Designing a minibinder against a Rhizobium response regulator

The target is a response regulator from Rhizobium, possibly one domain of it. Response regulators are bacterial signalling proteins, typically switched by phosphorylation of an aspartate. The binder is a 64-residue minibinder.

Target sequence: MSGTFEARAGGETKVLVVEDEFFIADELRRKLTAAGLLVLGPVSSNEGALDLLEQQRPAIAVLDIHIGGTRVNPVAAKLRQLNVPFVLATASPPHEIASDPVLAGAVILEKPTDLDRLIEIVRRVIK

Starting binder sequence: SFLLEYFKKRLGEPMKKRFYEGEPKEEVEEAIEEAYKEAKERLSEEEFKVFEIYFNLSKNRLSQ

A model of the two together, with the target as the first chain:
């Protein structure tokens, strides 16, 4: 990474990742970082994600719906309040998502997540 | 299976502590080696091959 980019770290496009499975989260981190994005987190809880959102505003978030036995709805609601788009990377059935007012309408990628497709979506959304 | 998922968490939780919480590498290495020994005894041959993939990923990540 060139020193020029590090000197302007505040200008890098930030992606929040909320995922409680380490291996999934680390693979997401690696892929997003290789694509030139700054990963916020990964965080494995609603509390961790909300703490980061109090300090930084990501351009987009990648969320698992179920984290640590709870749903990501508090984070999704905050992201909508902040007008930050998000992608759901999940094994949850589509009707469960469509019936949830906070989650409805979000881009859904079924697990196991196609990482190339995820990067394509992230780049399209942040343009 | 439930047992395979249990052992994947036995790897993932220490790895989260290492990389997201700053725990010392040595403590994490000890935890995943213990998980490896127990998994070898308790998982079927087929499931152990799957577990071993994640164990090797963990070791590789720690070496970097």
């Amino acid at each position: 990474m060139s020193g020029t980019f590090e000197a302007r770290a505040g200008g890098e496009t930030k992606v929040l990742v909320v995922e409680d499975e380490f291996f999934i989260a680390d693979e997401l981190r690696r892929k997003l970082t290789a694509a030139g994005l700054l990963v916020l987190g990964p965080v494995s809880s609603n509390e961790g994600a909300l703490d980061l959102l109090e300090q930084q505003r990501p351009a987009i978030a990648v969320l698992d719906i179920h984290i640590g036995g709870t749903r990501v709805n508090p984070v999704a609601a905050k992201l909508r309040q902040l007008n930050v788009p998000f992608v759901l990377a999940t094994a949850s059935p589509p009707h469960e998502i469509a019936s949830d007012p906070v989650l409805a309408g979000a881009v859904i990628l079924e697990k196991p997540t196609d990482l190339d497709r995820l990067i394509e979506i992230v780049r399209r959304v942040i343009k | 299976s439930f047992l395979l998922e249990y052992f994947k968490k036995r790897l993932g939780e220490p790895m989260k502590k290492r990389f997201y919480e700053g725990e010392p590498k040595e403590e994490v290495e000890e935890a995943i080696e213990e998980a490896y020994k127990e998994a070898k005894e308790r998982l079927s041959e087929e499931e152990f091959k799957v577990f071993e993939i994640y164990f090797n990923l963990s070791k590789n990540r720690l070496s970097q």

The site on the target centers on a helix carrying Phe22, Phe23, Asp26 and Arg29, with Asp20 and Pro42 in nearby loops. It is greasy at the two phenylalanines and charged around them. In the starting model, the binder meets it with helix 1 and helix 3. From helix 1, Leu11 rests against target Phe23, while Met15, Lys16, Phe19 and Tyr20 cover target Phe22; Tyr20 also reaches Pro42, and Lys16 hydrogen-bonds to the backbone of Asp20. Binder Glu5 sits near target Glu21, a pairing of like charges. From helix 3, Tyr54 packs against Phe23, and Arg61 forms a salt bridge with Asp26 while lying close to the like-charged Arg29.

Everything here, structures and outcomes alike, is computed by a structure prediction model, and no experiment has tested it. Each step changes the parent sequence, meaning the best design so far, and is compared with it.

Step 1. The changes are Leu11Gln and Met15Ile, both on the binder's helix 1. Of the two, the parent sequence and the Leu11Gln, Met15Ile variant, the better predicted binder of the target is the parent sequence, by a wide margin, and it is kept. In the parent, Leu11 packs against target Phe23 and Met15 against target Phe22. The variant has no reliable predicted placement, so its new contacts can't be read. Polar glutamine is probably a poor partner for a phenylalanine, but the two changes came together and their shares can't be separated.

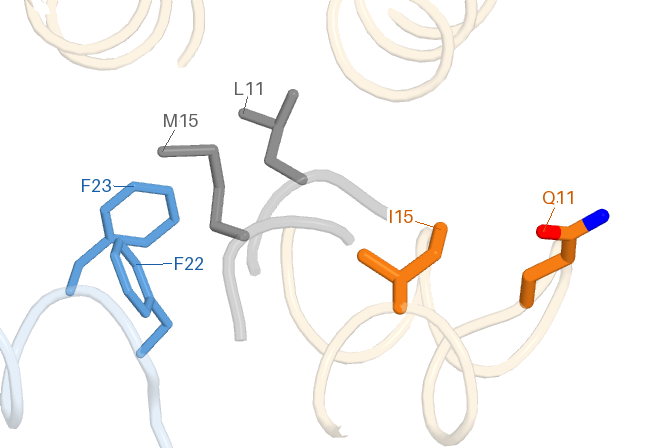
Close-up of Leu11Gln and Met15Ile laid onto the parent's pose, with the old side chains gray, the new ones orange, and target residues Phe22 and Phe23 blue. Each close-up shows one of several predicted models, with close polar atoms joined by dashes; the discussion ignores those that don't recur across predictions.

Step 2. The changes are Met15Ala on helix 1 and Arg61Lys on helix 3. The Met15Ala, Arg61Lys variant of this binder is predicted to be a far weaker binder than the parent sequence, which stays. Met15 covers target Phe22, and Arg61 holds a salt bridge with target Asp26. The model settles on no dependable pose for the variant. Alanine offers much less surface to Phe22, which may matter; lysine keeps the positive charge, so loss of charge can't be the explanation at position 61. The blame can't be divided between the two.

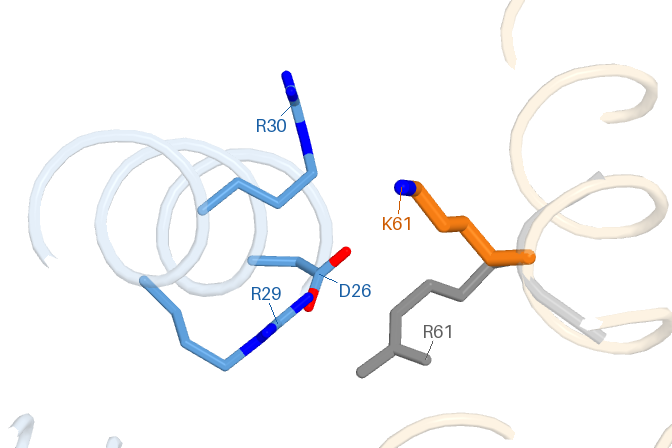
Close-up of Arg61Lys laid onto the parent's pose, with target residues Asp26, Arg29 and Arg30.

Step 3. The changes are Lys9His and Tyr20Arg, both on helix 1. Within the binder, the Lys9His and Tyr20Arg changes together decrease its predicted affinity for the target, and by a lot. The parent sequence is unchanged. Lys9 has no lasting contact with the target, whereas Tyr20 packs on target Phe22 and Pro42. With no trustworthy position for the variant, the contacts don't say why it fares badly. Tyr20Arg swaps an aromatic ring for a positive charge at the interface, but Lys9His may contribute too.

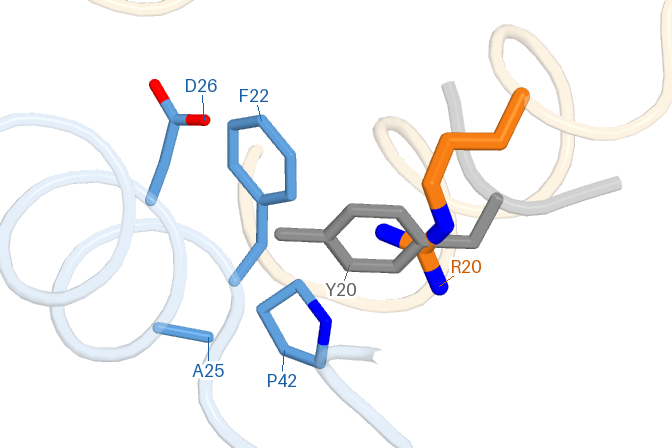
Close-up of Tyr20Arg laid onto the parent's pose, with target residues Phe22, Ala25, Asp26 and Pro42.

Step 4. The single change is Tyr6Glu, on helix 1. Tyr6Glu on the target: probable wash, with predicted binding about the same. The parent sequence therefore keeps Tyr6. Neither the tyrosine nor the glutamate makes a lasting contact with the target, so this position appears to lie outside the working interface, which would explain why so large a change in chemistry makes so little difference.

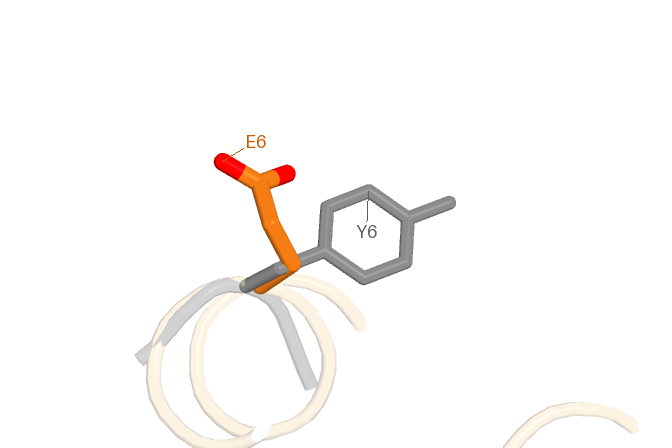
Close-up of Tyr6Glu, with no target residue near enough to be drawn.

Step 5. The single change is Met15Val, on helix 1. Of the two, the parent sequence and the Met15Val variant, the better predicted binder is the parent sequence, by a large margin, so Met15 remains. Methionine here lies against target Phe22. Valine is also hydrophobic, but shorter and branched, and it probably can't cover the ring in the same way. The variant's own pose is too uncertain to show what replaces the contact.

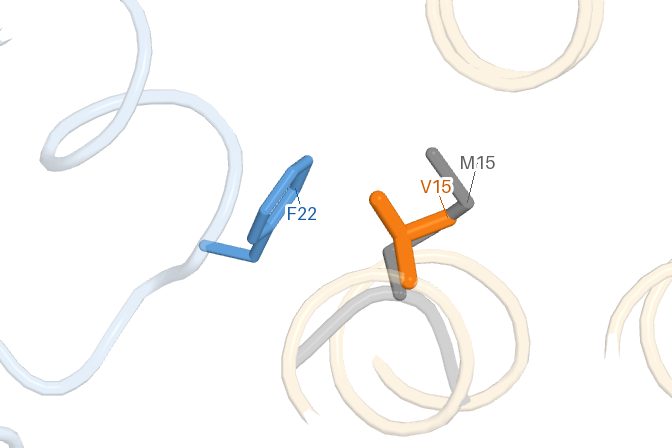
Close-up of Met15Val laid onto the parent's pose, with target residue Phe22.

Step 6. The single change is Gln64Glu, in the loop at the very end of the binder. The Gln64Glu variant is predicted to be a stronger binder than the parent sequence, and it becomes the new parent. Gln64 had no lasting contact with the target. Glu64 forms a salt bridge with target Arg30. The likely reason is simple charge pairing: glutamine is neutral, while glutamate brings a negative charge to a positively charged part of the target.

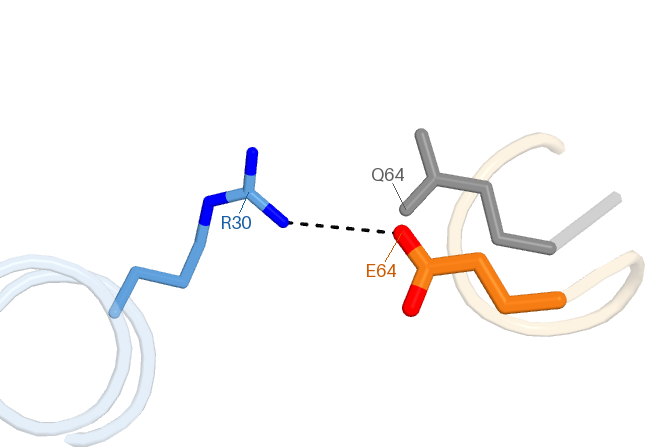
Close-up of Gln64Glu, with target residue Arg30.

Step 7. The changes are Tyr6Glu and Tyr20Glu, both on helix 1 and added to the parent that carries Glu64. Within the binder, the two changes together increase its predicted affinity for the target by a large amount, and both are carried forward. Position 6 again touches nothing. At position 20, tyrosine's packing on target Phe22 and Pro42 gives way to glutamate's packing on Val43 and Ser44, with hydrogen bonds to Ser44, including its backbone. Elsewhere, Lys16 gains a salt bridge with target Asp20, Arg61 packs on Arg29, and Glu64 pairs with Arg29. Glutamate's ability to hydrogen-bond with Ser44 probably helps. Tyr6Glu alone made little difference in an earlier parent, which points towards position 20, though Tyr20Glu was not tried alone.

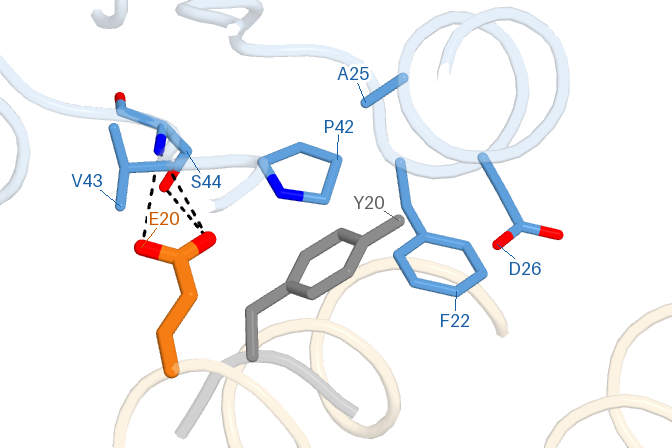
Close-up of Tyr20Glu, with target residues Phe22, Ala25, Asp26, Pro42, Val43 and Ser44.

Step 8. The single change is Leu57Ile, on helix 3. Leu57Ile on the target: probable impairment, and a large one by prediction. The parent sequence keeps Leu57. That leucine only grazes target Phe23, and isoleucine is equally greasy and of the same size, differing in where it branches. The variant's placement is unreliable, and the known contacts don't explain so large a loss.

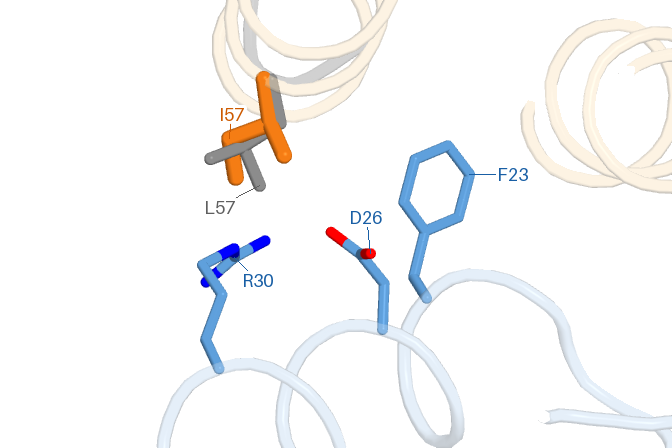
Close-up of Leu57Ile laid onto the parent's pose, with target residues Phe23, Asp26 and Arg30.

Step 9. The single change is Lys59Met, on helix 3. Of the two, the parent sequence and the Lys59Met variant, the better predicted binder is the parent sequence, by far, and it stands. Lys59 has no lasting contact with the target, and the variant yields no pose worth interpreting. The change trades a positive charge for a hydrophobic side chain, but nothing at the interface shows why that should cost so much.

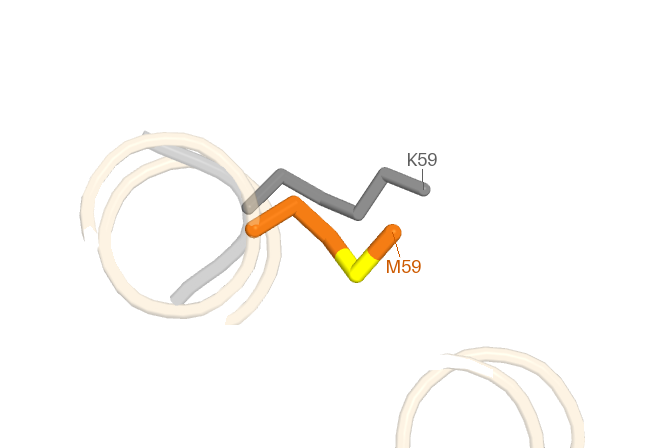
Close-up of Lys59Met laid onto the parent's pose, with no target residue near enough to be drawn.

Step 10. The changes are Gly12Ser on helix 1 and Tyr54His on helix 3. The Gly12Ser, Tyr54His variant is predicted to be a far weaker binder than the parent sequence, which is retained. Gly12 lies at the edge of target Phe22 and Phe23, and Tyr54 packs on Phe23. The variant's contacts can't be trusted. Histidine is smaller and more polar than tyrosine, so it may cover Phe23 less well, but this pair alone can't show which change matters.

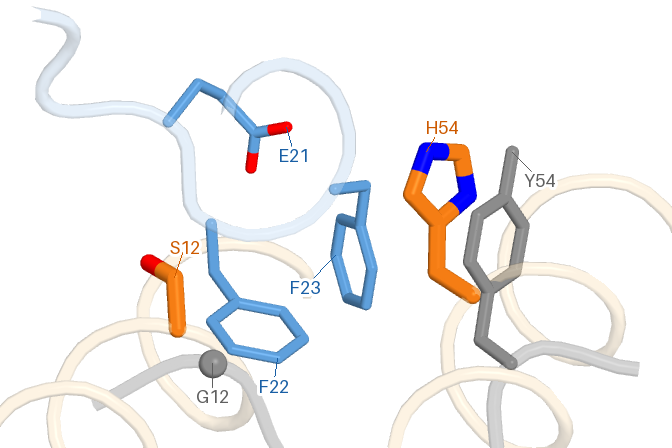
Close-up of Gly12Ser and Tyr54His, with target residues Glu21, Phe22 and Phe23.

Step 11. The changes are Glu20Ala on helix 1 and Arg61His on helix 3. Within the binder, they together decrease its predicted affinity for the target, again by a large amount, and the parent sequence stays. Glu20 hydrogen-bonds with target Ser44; Arg61 pairs with Asp26 and packs on Arg29. Alanine's side chain can't hydrogen-bond at all, which is a plausible part of the loss. The model finds no firm pose, and the two effects remain entangled.

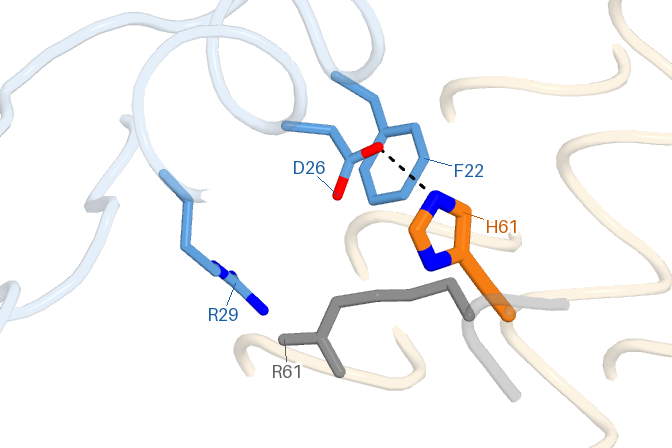
Close-up of Arg61His, with target residues Phe22, Asp26 and Arg29.

Step 12. The single change is Tyr54His, now without Gly12Ser. Tyr54His on the target: probable impairment, predicted to be large. Tyr54 stays in the parent sequence. Its packing on target Phe23 disappears, His54 finds no lasting contact, and the whole binder shifts in the model. The Lys16 salt bridge with Asp20 and the Arg61 packing on Arg29 go too. Histidine's smaller, more polar ring is probably a poor substitute against Phe23. This change is damaging by itself, though that doesn't clear Gly12Ser in the earlier pair.

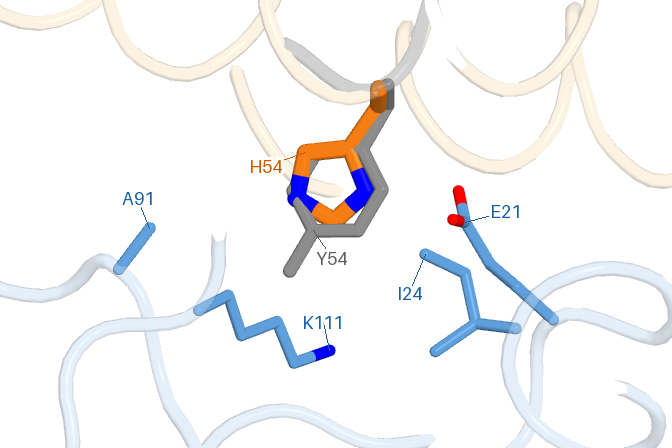
Close-up of Tyr54His with the old binder laid onto the new pose, with target residues Glu21, Ile24, Ala91 and Lys111.

Step 13. The single change is Arg61Pro, on helix 3. Of the two, the parent sequence and the Arg61Pro variant, the better predicted binder is the parent sequence, by a wide margin, so Arg61 is kept. Arginine here forms the salt bridge with target Asp26 and packs on Arg29. Proline has no charge to offer Asp26 and tends to disrupt helices, so either effect could be responsible. The variant's pose is too doubtful to tell them apart.

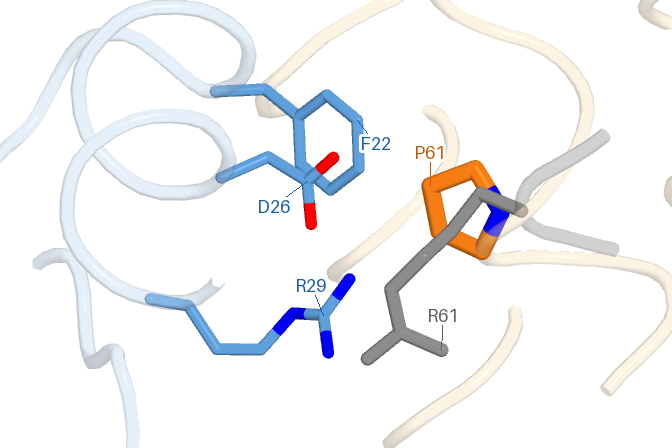
Close-up of Arg61Pro laid onto the parent's pose, with target residues Phe22, Asp26 and Arg29.

Step 14. The single change is Tyr54Trp, on helix 3. The Tyr54Trp variant is predicted to be a far weaker binder than the parent sequence, which doesn't change. Tryptophan is aromatic like tyrosine, so an aromatic ring is evidently not enough beside target Phe23. Its larger size may not fit, though the variant has no settled pose in which to check this.

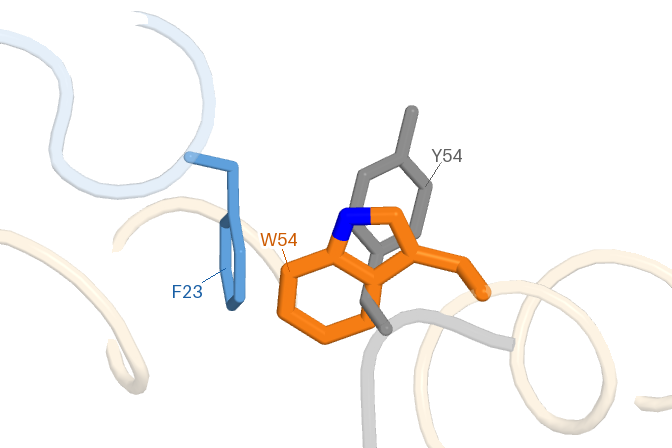
Close-up of Tyr54Trp laid onto the parent's pose, with target residue Phe23.

Step 15. The changes are Glu13Lys and Glu20Tyr, both on helix 1, the second restoring the starting residue. Within the binder, they together decrease its predicted affinity for the target by a large amount, and the parent sequence keeps both glutamates. Position 13 has no lasting contact before or after. Tyr20 packs on target Phe22, Pro42 and Ser44, but the hydrogen bonds to Ser44 are gone, as are the Lys16 salt bridge with Asp20 and the Arg61 packing on Arg29. Losing glutamate's polar contacts probably matters, though Glu13Lys can't be ruled out.

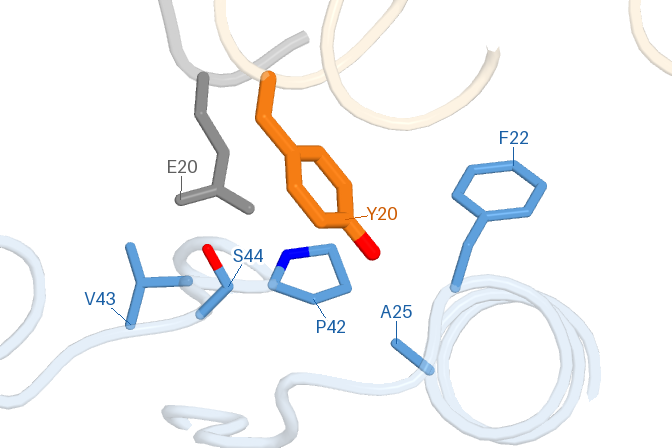
Close-up of Glu20Tyr, with target residues Phe22, Ala25, Pro42, Val43 and Ser44.

Step 16. The single change is Met15Trp, on helix 1. Met15Trp on the target: probable impairment, with a large predicted loss. Met15 remains in the parent sequence. The methionine packs on target Phe22, and tryptophan, though hydrophobic, is much bulkier and may not fit the same space. No dependable pose emerges to confirm it.

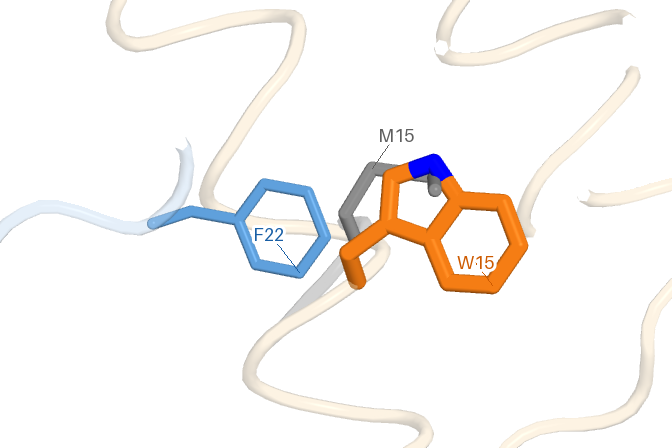
Close-up of Met15Trp laid onto the parent's pose, with target residue Phe22.

Step 17. The changes are Lys16Ser on helix 1 and Tyr54Leu on helix 3. Of the two, the parent sequence and the Lys16Ser, Tyr54Leu variant, the better predicted binder is the parent sequence, by a plain margin, and it is retained. Lys16 pairs with target Asp20 and packs on Phe22 and Ser44; Ser16 only brushes Phe22. Leu54 still packs on Phe23, but Arg61 no longer packs on Arg29. Serine is short and uncharged, so the lost pairing with Asp20 is a likely cost, though Tyr54Leu may share in it.

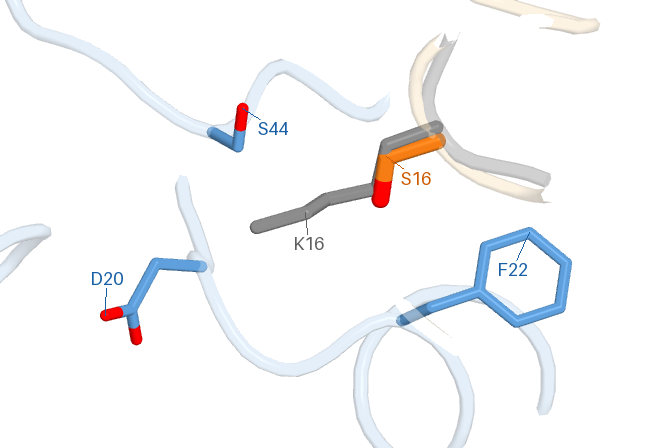
Close-up of Lys16Ser, with target residues Asp20, Phe22 and Ser44.

The best design overall is the parent from step 7, predicted to bind far better than the starting sequence. It differs from the start by Tyr6Glu, Tyr20Glu and Gln64Glu.

Final binder sequence: SFLLEEFKKRLGEPMKKRFEEGEPKEEVEEAIEEAYKEAKERLSEEEFKVFEIYFNLSKNRLSE

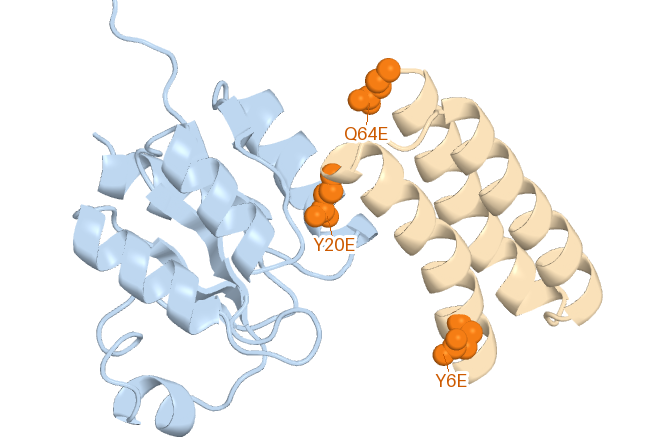
The whole final complex, with the target pale blue, the binder pale orange, and the side chains that differ from the start shown as orange spheres.

What this target wants from a binder, as far as these predictions go, is a greasy center with well-placed charges around it. Against target Phe22, they favor methionine at position 15: valine and tryptophan each do far worse alone, and isoleucine and alanine do so alongside other changes. A long, unbranched, flexible side chain is the common thread. Phe19 packs on Phe22 as well but was never varied. Against Phe23, tyrosine at position 54 is favored over histidine and tryptophan, while leucine keeps the contact but was tried only with Lys16Ser. Leu11 also covers Phe23, and its one replacement, glutamine, came with a second change.

Around that center, the predictions favor a positive charge at position 16 for target Asp20, arginine at 61 for Asp26, and a negative charge at 64 for the arginines at 29 and 30. Lysine at 61 was tried only beside Met15Ala, so its own effect is open. At position 20, glutamate is favored for its hydrogen bonds to Ser44; arginine, alanine and tyrosine fare worse, though each arrived with another change.

What to avoid is swapping the central residues for merely similar ones, or putting proline at 61. Leu57 and Lys59 are also best left alone, even though their contacts don't explain why, while position 6 appears free to vary.